Fitting an antibody to a Klebsiella oxidoreductase

How does an antibody cover a surface where greasy side chains, charged groups and exposed strand backbone lie side by side? Burying nonpolar surface is favorable, but burying a charge or backbone group without a partner is costly. This site, on a pyridine nucleotide-disulfide oxidoreductase from Klebsiella pneumoniae, poses that problem.

Target sequence: MVRSIRCNIQILGIPQAGSRTIVRDEPQGAIYFSLNADGRLTQLVAFNNARIVKLAKRWMAAGRDLSNVPLADPTFSLMSLR

Starting antibody Fv: VH: EVHLQQSGPELVKPGASVKMSCKTSGYTLTKQFMHWMKQSHGKSLEWIGGILPAVGLPTYNQKFKVRATLTVGRSSSTAYMDLRSLTSEDSAVYYCVRPSEKNRWALAVWGAGTTVTVSS VL: DIVLTQSPGSLTVSLGQRATISCRASESLSGYKYYRLHWYQQKPGQSPKLLIYRASNLEFGIPARFNGSGSGTDFALTINPVEADDVATYFCQQSLEIEKTFGGGTKLEIK

In silico complex, binder last:
């Protein structure tokens, strides 16, 4: 292996049974949002995206319901959510 | 160029376990899950689960979670699937699959498949 | 789970004609300009081969006679003109979720 791998992987939370994992494809890398039945974020896997990790920590602490957020739509600004 | 080399065919009895392997050659993308698919003869593909090789993080189809275990040997660039308590319904071709370097959106790189036959 | 329903289950066409295969999703696969639906070709005894990704993008090395279209929940794969090498089963697949689901397949035959 002579190739330089430049990939930041950040994981929040732990796997939970019955979670649905939505994939959002952004230019710098994918984001995986695992939601429970109440629409709350139980796990996040983010590639090269410190900003979403910070936002997701706030959502998890607040127990925010994300079930009606278009998480898979990269044109929807997640930063518009507080 | 990335290639996936899967282990050879398995002939086993009902109730047995099988552990199959999928070795990545070329180079390894740390951004991508490695996925495992089941295809029974003449049928469509069914997702068993995926694993993120860089950290060994697995995710499973709930249907398979009790009987399947996904692991990686990071030093050998090999992903493994252990499937337990086999019945005749588990006779299928099992594929490991991942995106390519050039196309991270879709499942561009497929192994040749491991055929599992469960005979009574 | 997202269910993908393909139609028809099988399709017989003459060489040089157009073949159209549809795939309907149980929920929208949309992003703004990107749909999380992909098309694969599988010949007997072989692994699936990626043809079209994100509804309408042609994978490297795939002939331009393969064309993907659609939006939201309704998608189509068109092969025009159909050639002998196209005898295969075709599958749609969604990547909105990490859990990949595939359509039931459409078998293309040449009469």
């Amino acid at each position: 292996m002579v190739r330089s791998i430049r990939c930041n992987i950040q994981i929040l939370g732990i796997p939970q049974a019955g979670s649905r994992t939505i994939v959002r494809d952004e230019p710098q890398g994918a984001i995986y949002f695992s939601l429970n039945a109440d629409g709350r974020l139980t796990q996040l896997v983010a590639f090269n995206n410190a900003r979403i990790v910070k936002l997701a920590k706030r959502w998890m602490a607040a127990g925010r319901d994300l079930s009606n957020v278009p998480l898979a739509d990269p044109t929807f600004s997640l930063m518009s959510l507080r | 160029e990335v290639h996936l080399q899967q282990s050879g065919p398995e002939l086993v009895k009902p109730g047995a376990s099988v552990k199959m392997s999928c070795k990545t050659s070329g180079y390894t993308l740390t951004k991508q899950f490695m996925h495992w698919m089941k295809q029974s003869h003449g049928k469509s593909l069914e997702w068993i689960g995926g694993i993120l090789p860089a950290v060994g993080l697995p995710t499973y189809n709930q249907k398979f979670k009790v009987r399947a275990t996904l692991t990686v040997g990071r030093s050998s660039s090999t992903a493994y699937m252990d499937l337990r308590s086999l019945t005749s319904e588990d006779s299928a071709v099992y594929y490991c699959v991942r995106p390519s370097e050039k196309n991270r959106w879709a499942l561009a790189v497929w192994g040749a498949g491991t055929t599992v036959t469960v005979s009574s | 789970d997202i269910v993908l329903t393909q139609s028809p289950g099988s399709l017989t066409v003459s060489l040089g004609q157009r073949a159209t295969i549809s795939c309907r999703a149980s929920e929208s696969l949309s992003g703004y300009k990107y749909y999380r639906l992909h098309w694969y070709q599988q010949k007997p005894g072989q692994s699936p081969k990626l043809l079209i990704y994100r509804a309408s993008n042609l994978e490297f090395g795939i002939p331009a006679r393969f064309n993907g279209s659609g939006s939201g929940t309704d998608f189509a794969l068109t092969i025009n003109p159909v050639e002998a090498d196209d005898v295969a089963t075709y599958f749609c697949q969604q990547s909105l979720e990490i859990e990949k689901t595939f359509g039931g397949g459409t078998k293309l035959e040449i009469k």

All structures and binding effects described here come from computation, not experiment. Residues are numbered sequentially along each chain, and antibody residues are marked VH or VL. Each round is compared with the incumbent, the best design so far.

Round 1 changes VH R to Q at position 104 and VL I to L at position 98. The arginine hydrogen-bonds to the backbone of target E26 and P27, while the isoleucine pairs backbones with target T21 and rests against T21 and Y32. What do these swaps do?

Result: The pair is predicted to strengthen binding and becomes the incumbent. VL L98 keeps the same contacts, VH Q104 has no lasting partner, and VH L52 leaves target I9. The contacts do not explain the gain.

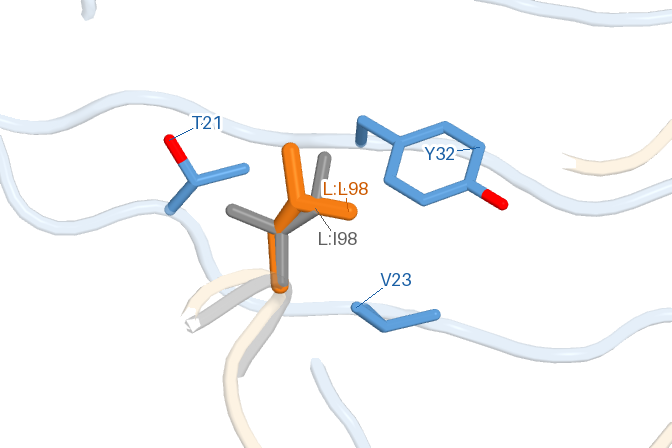
VL I to L at position 98 near target T21, V23 and Y32, with the old side chain gray, the new one orange and target residues blue. Only one of the repeated predictions is pictured each time, with dashes for its possible hydrogen bonds; only those that persist from model to model count as bonds in the text.

Round 2 changes VL E to Q at position 99, which has no stable target contact. Does its charge matter?

Result: Predicted binding is essentially unchanged, and the incumbent stays. The glutamine also finds no partner, so the charge seems unimportant in this pose.

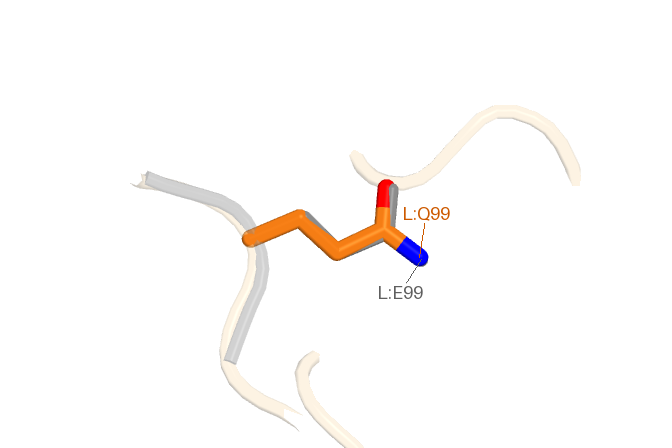
VL E to Q at position 99, with no target residue close enough to draw.

Round 3 changes VH L to F at position 57 and VL S to M at position 95. The leucine grazes target I11, Q43 and V45, and the serine grazes V23. How do larger side chains fare?

Result: They are predicted to weaken binding sharply, and no reliable complex emerges. Crowding at either position could be responsible.

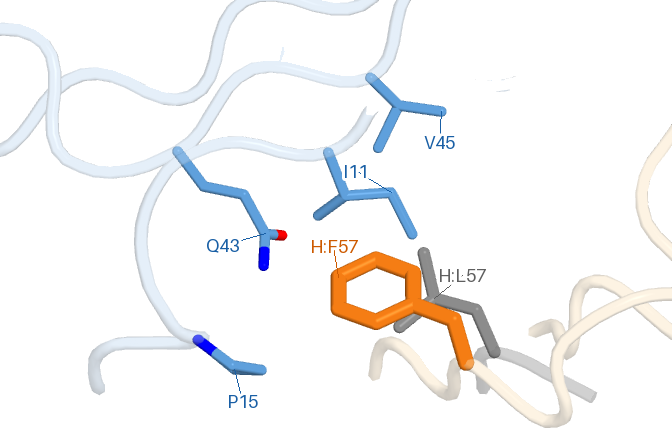
VH L to F at position 57 near target I11, P15, Q43 and V45.

Round 4 changes VH W to Y at position 105, which lies against target D25. Does ring size matter here?

Result: Binding is predicted to stay about level, so the tryptophan remains. Tyrosine only brushes D25, suggesting that close packing here adds little.

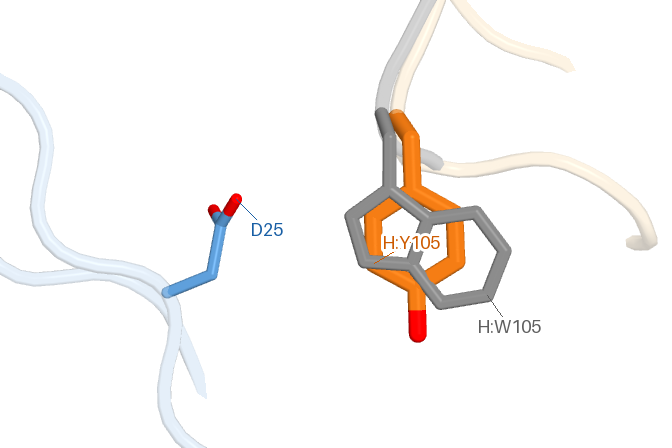
VH W to Y at position 105 beside target D25.

Round 5 changes VH L to F at position 52, which contacts target F47. What happens when ring meets ring?

Result: This mutation is predicted to weaken binding greatly, leaving the pose uncertain. The space may suit a branched leucine but not a broad, rigid ring.

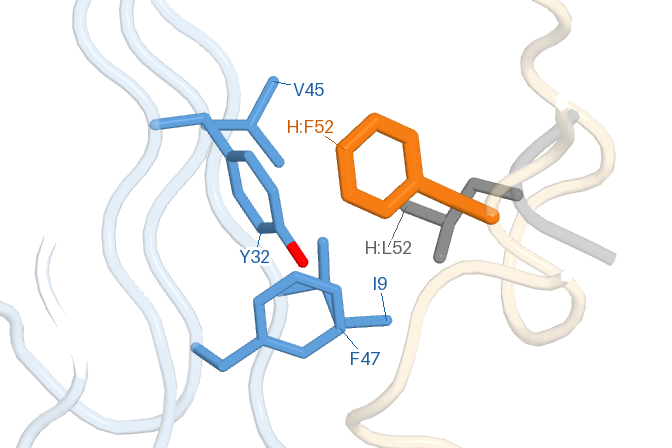
VH L to F at position 52 near target I9, Y32, V45 and F47.

Round 6 changes VL R to W at position 36. The arginine forms a salt bridge with target D25 and hydrogen-bonds to the backbone of V23 and A72. How does an aromatic compare?

Result: It is predicted to weaken binding severely, with no dependable pose. Tryptophan cannot supply the charge and is probably too bulky for this polar spot.

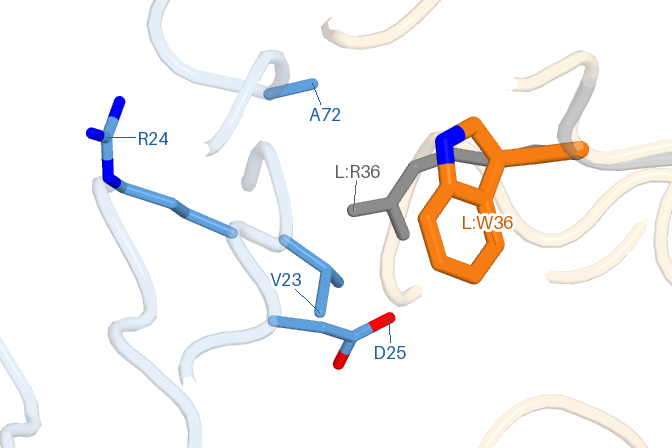
VL R to W at position 36, overlaid on the earlier pose near target V23, R24, D25 and A72.

Round 7 changes VL S to A at position 95, L to I at position 96 and E to P at position 97. In order, the old residues skim target V23, pair backbones with V23, and lie against R20 in a salt bridge. How does the loop respond?

Result: The trio is predicted to weaken binding drastically, and its placement is unresolved. Proline or the beta-branched isoleucine may distort the backbone pairing, but no mutation is isolated.

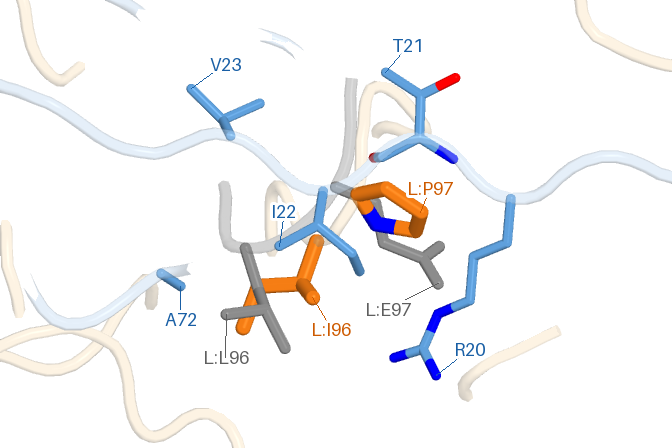
VL E to P at position 97 and L to I at position 96, overlaid on the earlier pose near target R20, T21, I22, V23 and A72.

Round 8 changes VH K to S at position 31, VH Q to R at position 104 and VL E to I at position 97. The lysine touches target C7 and F47 and hydrogen-bonds to the Q28 backbone, the glutamine has no partner, and the glutamate still bridges to R20. Where does this lead?

Result: The set is predicted to strengthen binding, giving a new incumbent with a shifted pose. VH S31 touches F47, and its backbone hydrogen-bonds to target Y32. VL I97 and E99 lie against R20, and VH V55 reaches target I9. VH R104 has no partner, while VL R36 loses its salt bridge and hydrogen bonds. The new packing may outweigh those losses, though the credit cannot be divided.

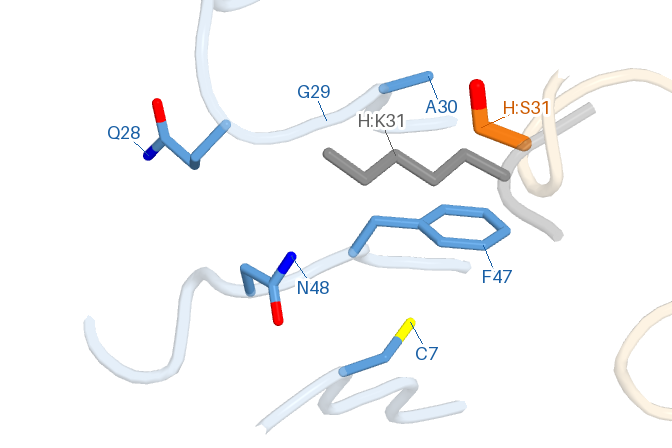
VH K to S at position 31 near target C7, Q28, G29, A30, F47 and N48.

Round 9 changes VH L to T at position 57, still in light contact with target I11, Q43 and V45. What does a smaller, polar residue do?

Result: Threonine is predicted to weaken binding greatly. It grazes only I11 and Q43, the pose moves, and VH S31 loses its bond to target Y32. Leucine may help seat the antibody despite its light touch.

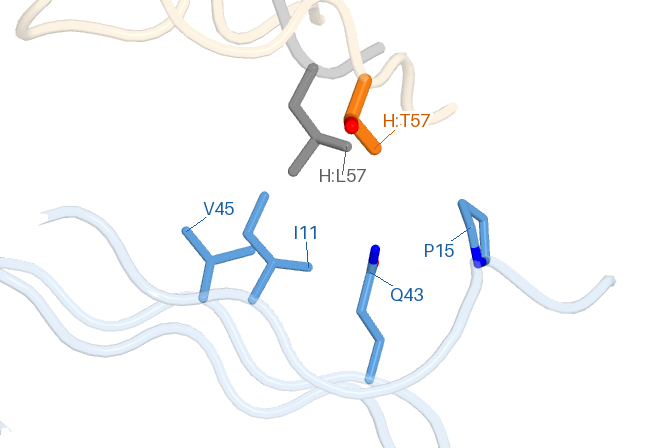
VH L to T at position 57 near target I11, P15, Q43 and V45.

Round 10 changes VH S to V at position 31, VH Q to L at position 32 and VL E to Y at position 99. The serine contacts target Y32 and F47, the glutamine brushes Y32, and the glutamate now touches R20 and hydrogen-bonds to T21. What does added hydrophobicity bring?

Result: The combination is predicted to weaken binding sharply. The pose shifts, VH V31 keeps only F47, and the other new residues lack stable contacts. VL R36 regains target D25, but that apparently cannot offset the lost hydrogen bonds.

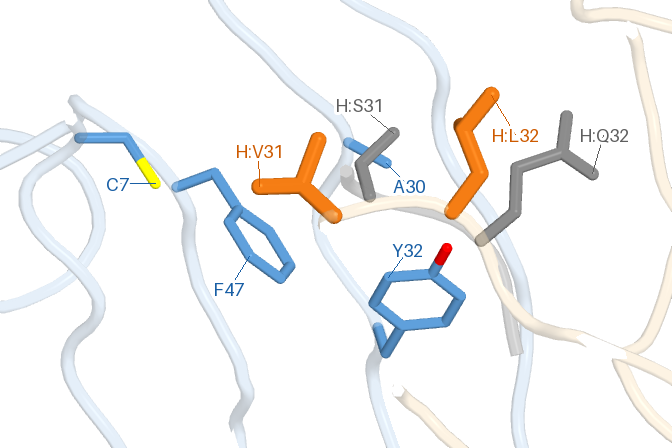
VH S to V at position 31 and Q to L at position 32 near target C7, A30, Y32 and F47.

Round 11 changes VH F to Y at position 33, VH V to P at position 55 and VL E to D at position 99. The old residues contact target Y32, I9, and R20 with T21, respectively. How do the replacements fare?

Result: Together they are predicted to weaken binding greatly. In a shifted pose, VH Y33 keeps target Y32, VH P55 meets I11 instead of I9, and VL D99 loses contact. Aspartate may be too short, although the other mutations could contribute.

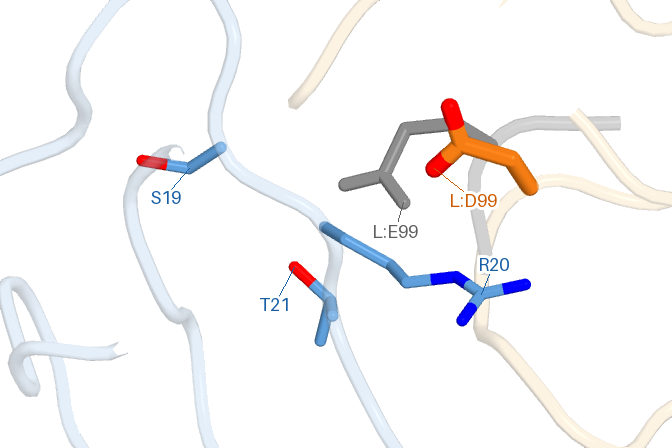
VL E to D at position 99 near target S19, R20 and T21.

Round 12 changes VH F to G at position 33, whose ring rests on target Y32. What follows from removing the side chain?

Result: The change is predicted to weaken binding steeply. Glycine hardly reaches Y32, and although VH L52 now contacts that tyrosine, it seems a poor substitute for the ring.

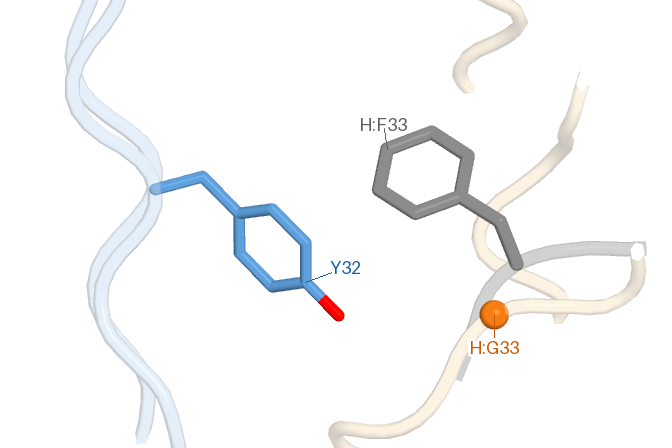
VH F to G at position 33 beside target Y32.

Round 13 changes VL G to V at position 31, which has no lasting target contact. What follows from adding a side chain?

Result: Valine is predicted to strengthen binding and joins the incumbent. It settles against target A72, and VL L98 regains contact with target Y32. A small hydrophobe probably covers surface that glycine leaves bare.

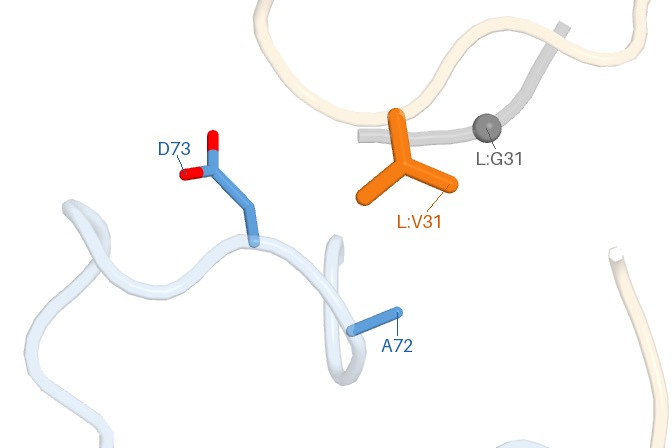
VL G to V at position 31 near target A72 and D73.

Round 14 changes VH S to Y at position 31 and VH L to T at position 57. The serine contacts target Y32 and F47, and the leucine skims I11, Q43 and V45. How do they combine?

Result: The pair is predicted to weaken binding. VH Y31 covers C7 and F47 but lacks the bond to target Y32, and VH T57 meets I11. New contacts with the target's N terminus apparently do not compensate. Round 9 makes the threonine a suspect.

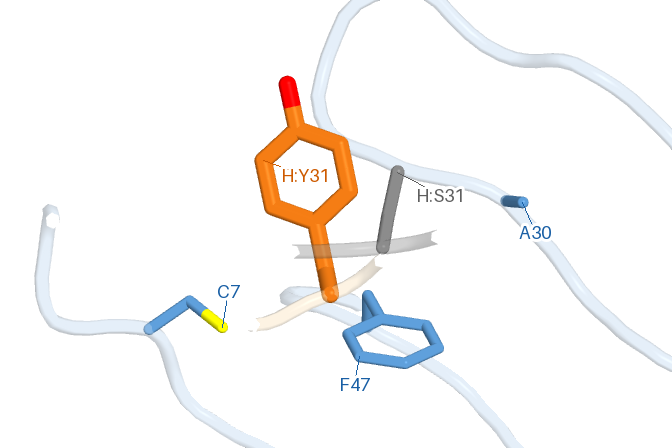
VH S to Y at position 31 near target C7, A30 and F47.

Round 15 changes VH R to W at position 104, VL Y to I at position 32 and VL E to Y at position 99. The arginine now forms a salt bridge with target D25, the tyrosine lies on D73 and T75, and the glutamate engages R20 and T21. What is the effect?

Result: These mutations are predicted to weaken binding severely, and no trustworthy pose is found. Removing both charged partners may be costly, but the causes cannot be separated.

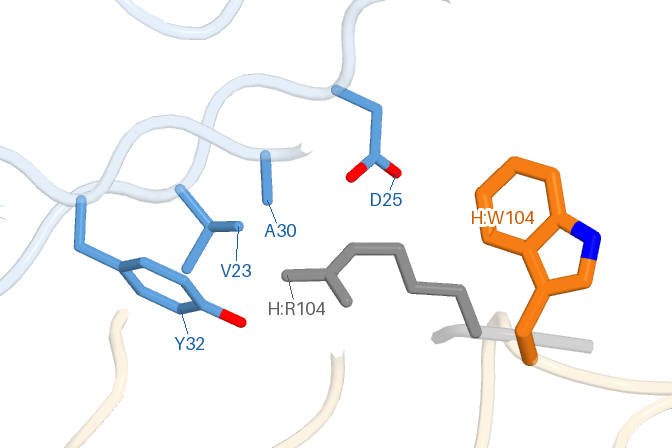
VH R to W at position 104, overlaid on the earlier pose near target V23, D25, A30 and Y32.

The best design is the round 13 incumbent, predicted to bind far more strongly than the start through a confidently modelled interface. It carries VH S31 and VL V31, I97 and L98, with VH R104 restored.

Final design: VH: EVHLQQSGPELVKPGASVKMSCKTSGYTLTSQFMHWMKQSHGKSLEWIGGILPAVGLPTYNQKFKVRATLTVGRSSSTAYMDLRSLTSEDSAVYYCVRPSEKNRWALAVWGAGTTVTVSS VL: DIVLTQSPGSLTVSLGQRATISCRASESLSVYKYYRLHWYQQKPGQSPKLLIYRASNLEFGIPARFNGSGSGTDFALTINPVEADDVATYFCQQSLILEKTFGGGTKLEIK

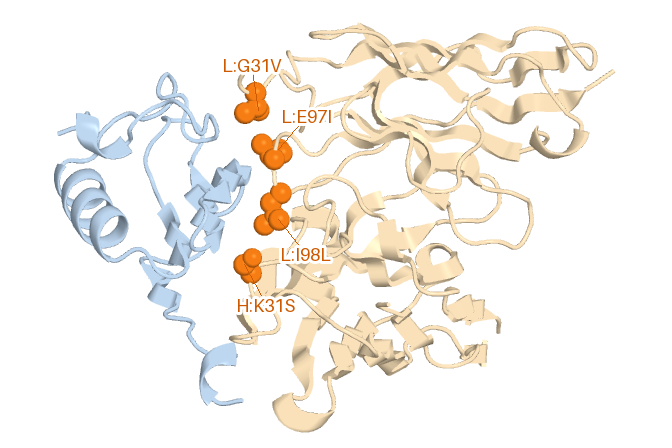
The final complex, with the target pale blue, the antibody pale orange and side chains that differ from the start as orange spheres.

What, then, does this target want? The predictions favor an aromatic at VH 33 against target Y32, leucines at VH 52 and 57 beside the hydrophobic patch around F47 and V45, and a small hydrophobe at VL 31 against A72. With less certainty, because these positions changed in groups, they favor serine at VH 31, arginine at VH 104 facing D25, and VL I97, L98 and E99 along R20 and T21. Either tryptophan or tyrosine serves at VH 105.

The predictions argue against bulky rings at VH 52 and VL 36, threonine at VH 57, glycine at VH 33 and, tentatively, replacing VL E99 once it engages T21. They favor a close fit that preserves hydrogen bonds to the target's strand over simply adding bulk.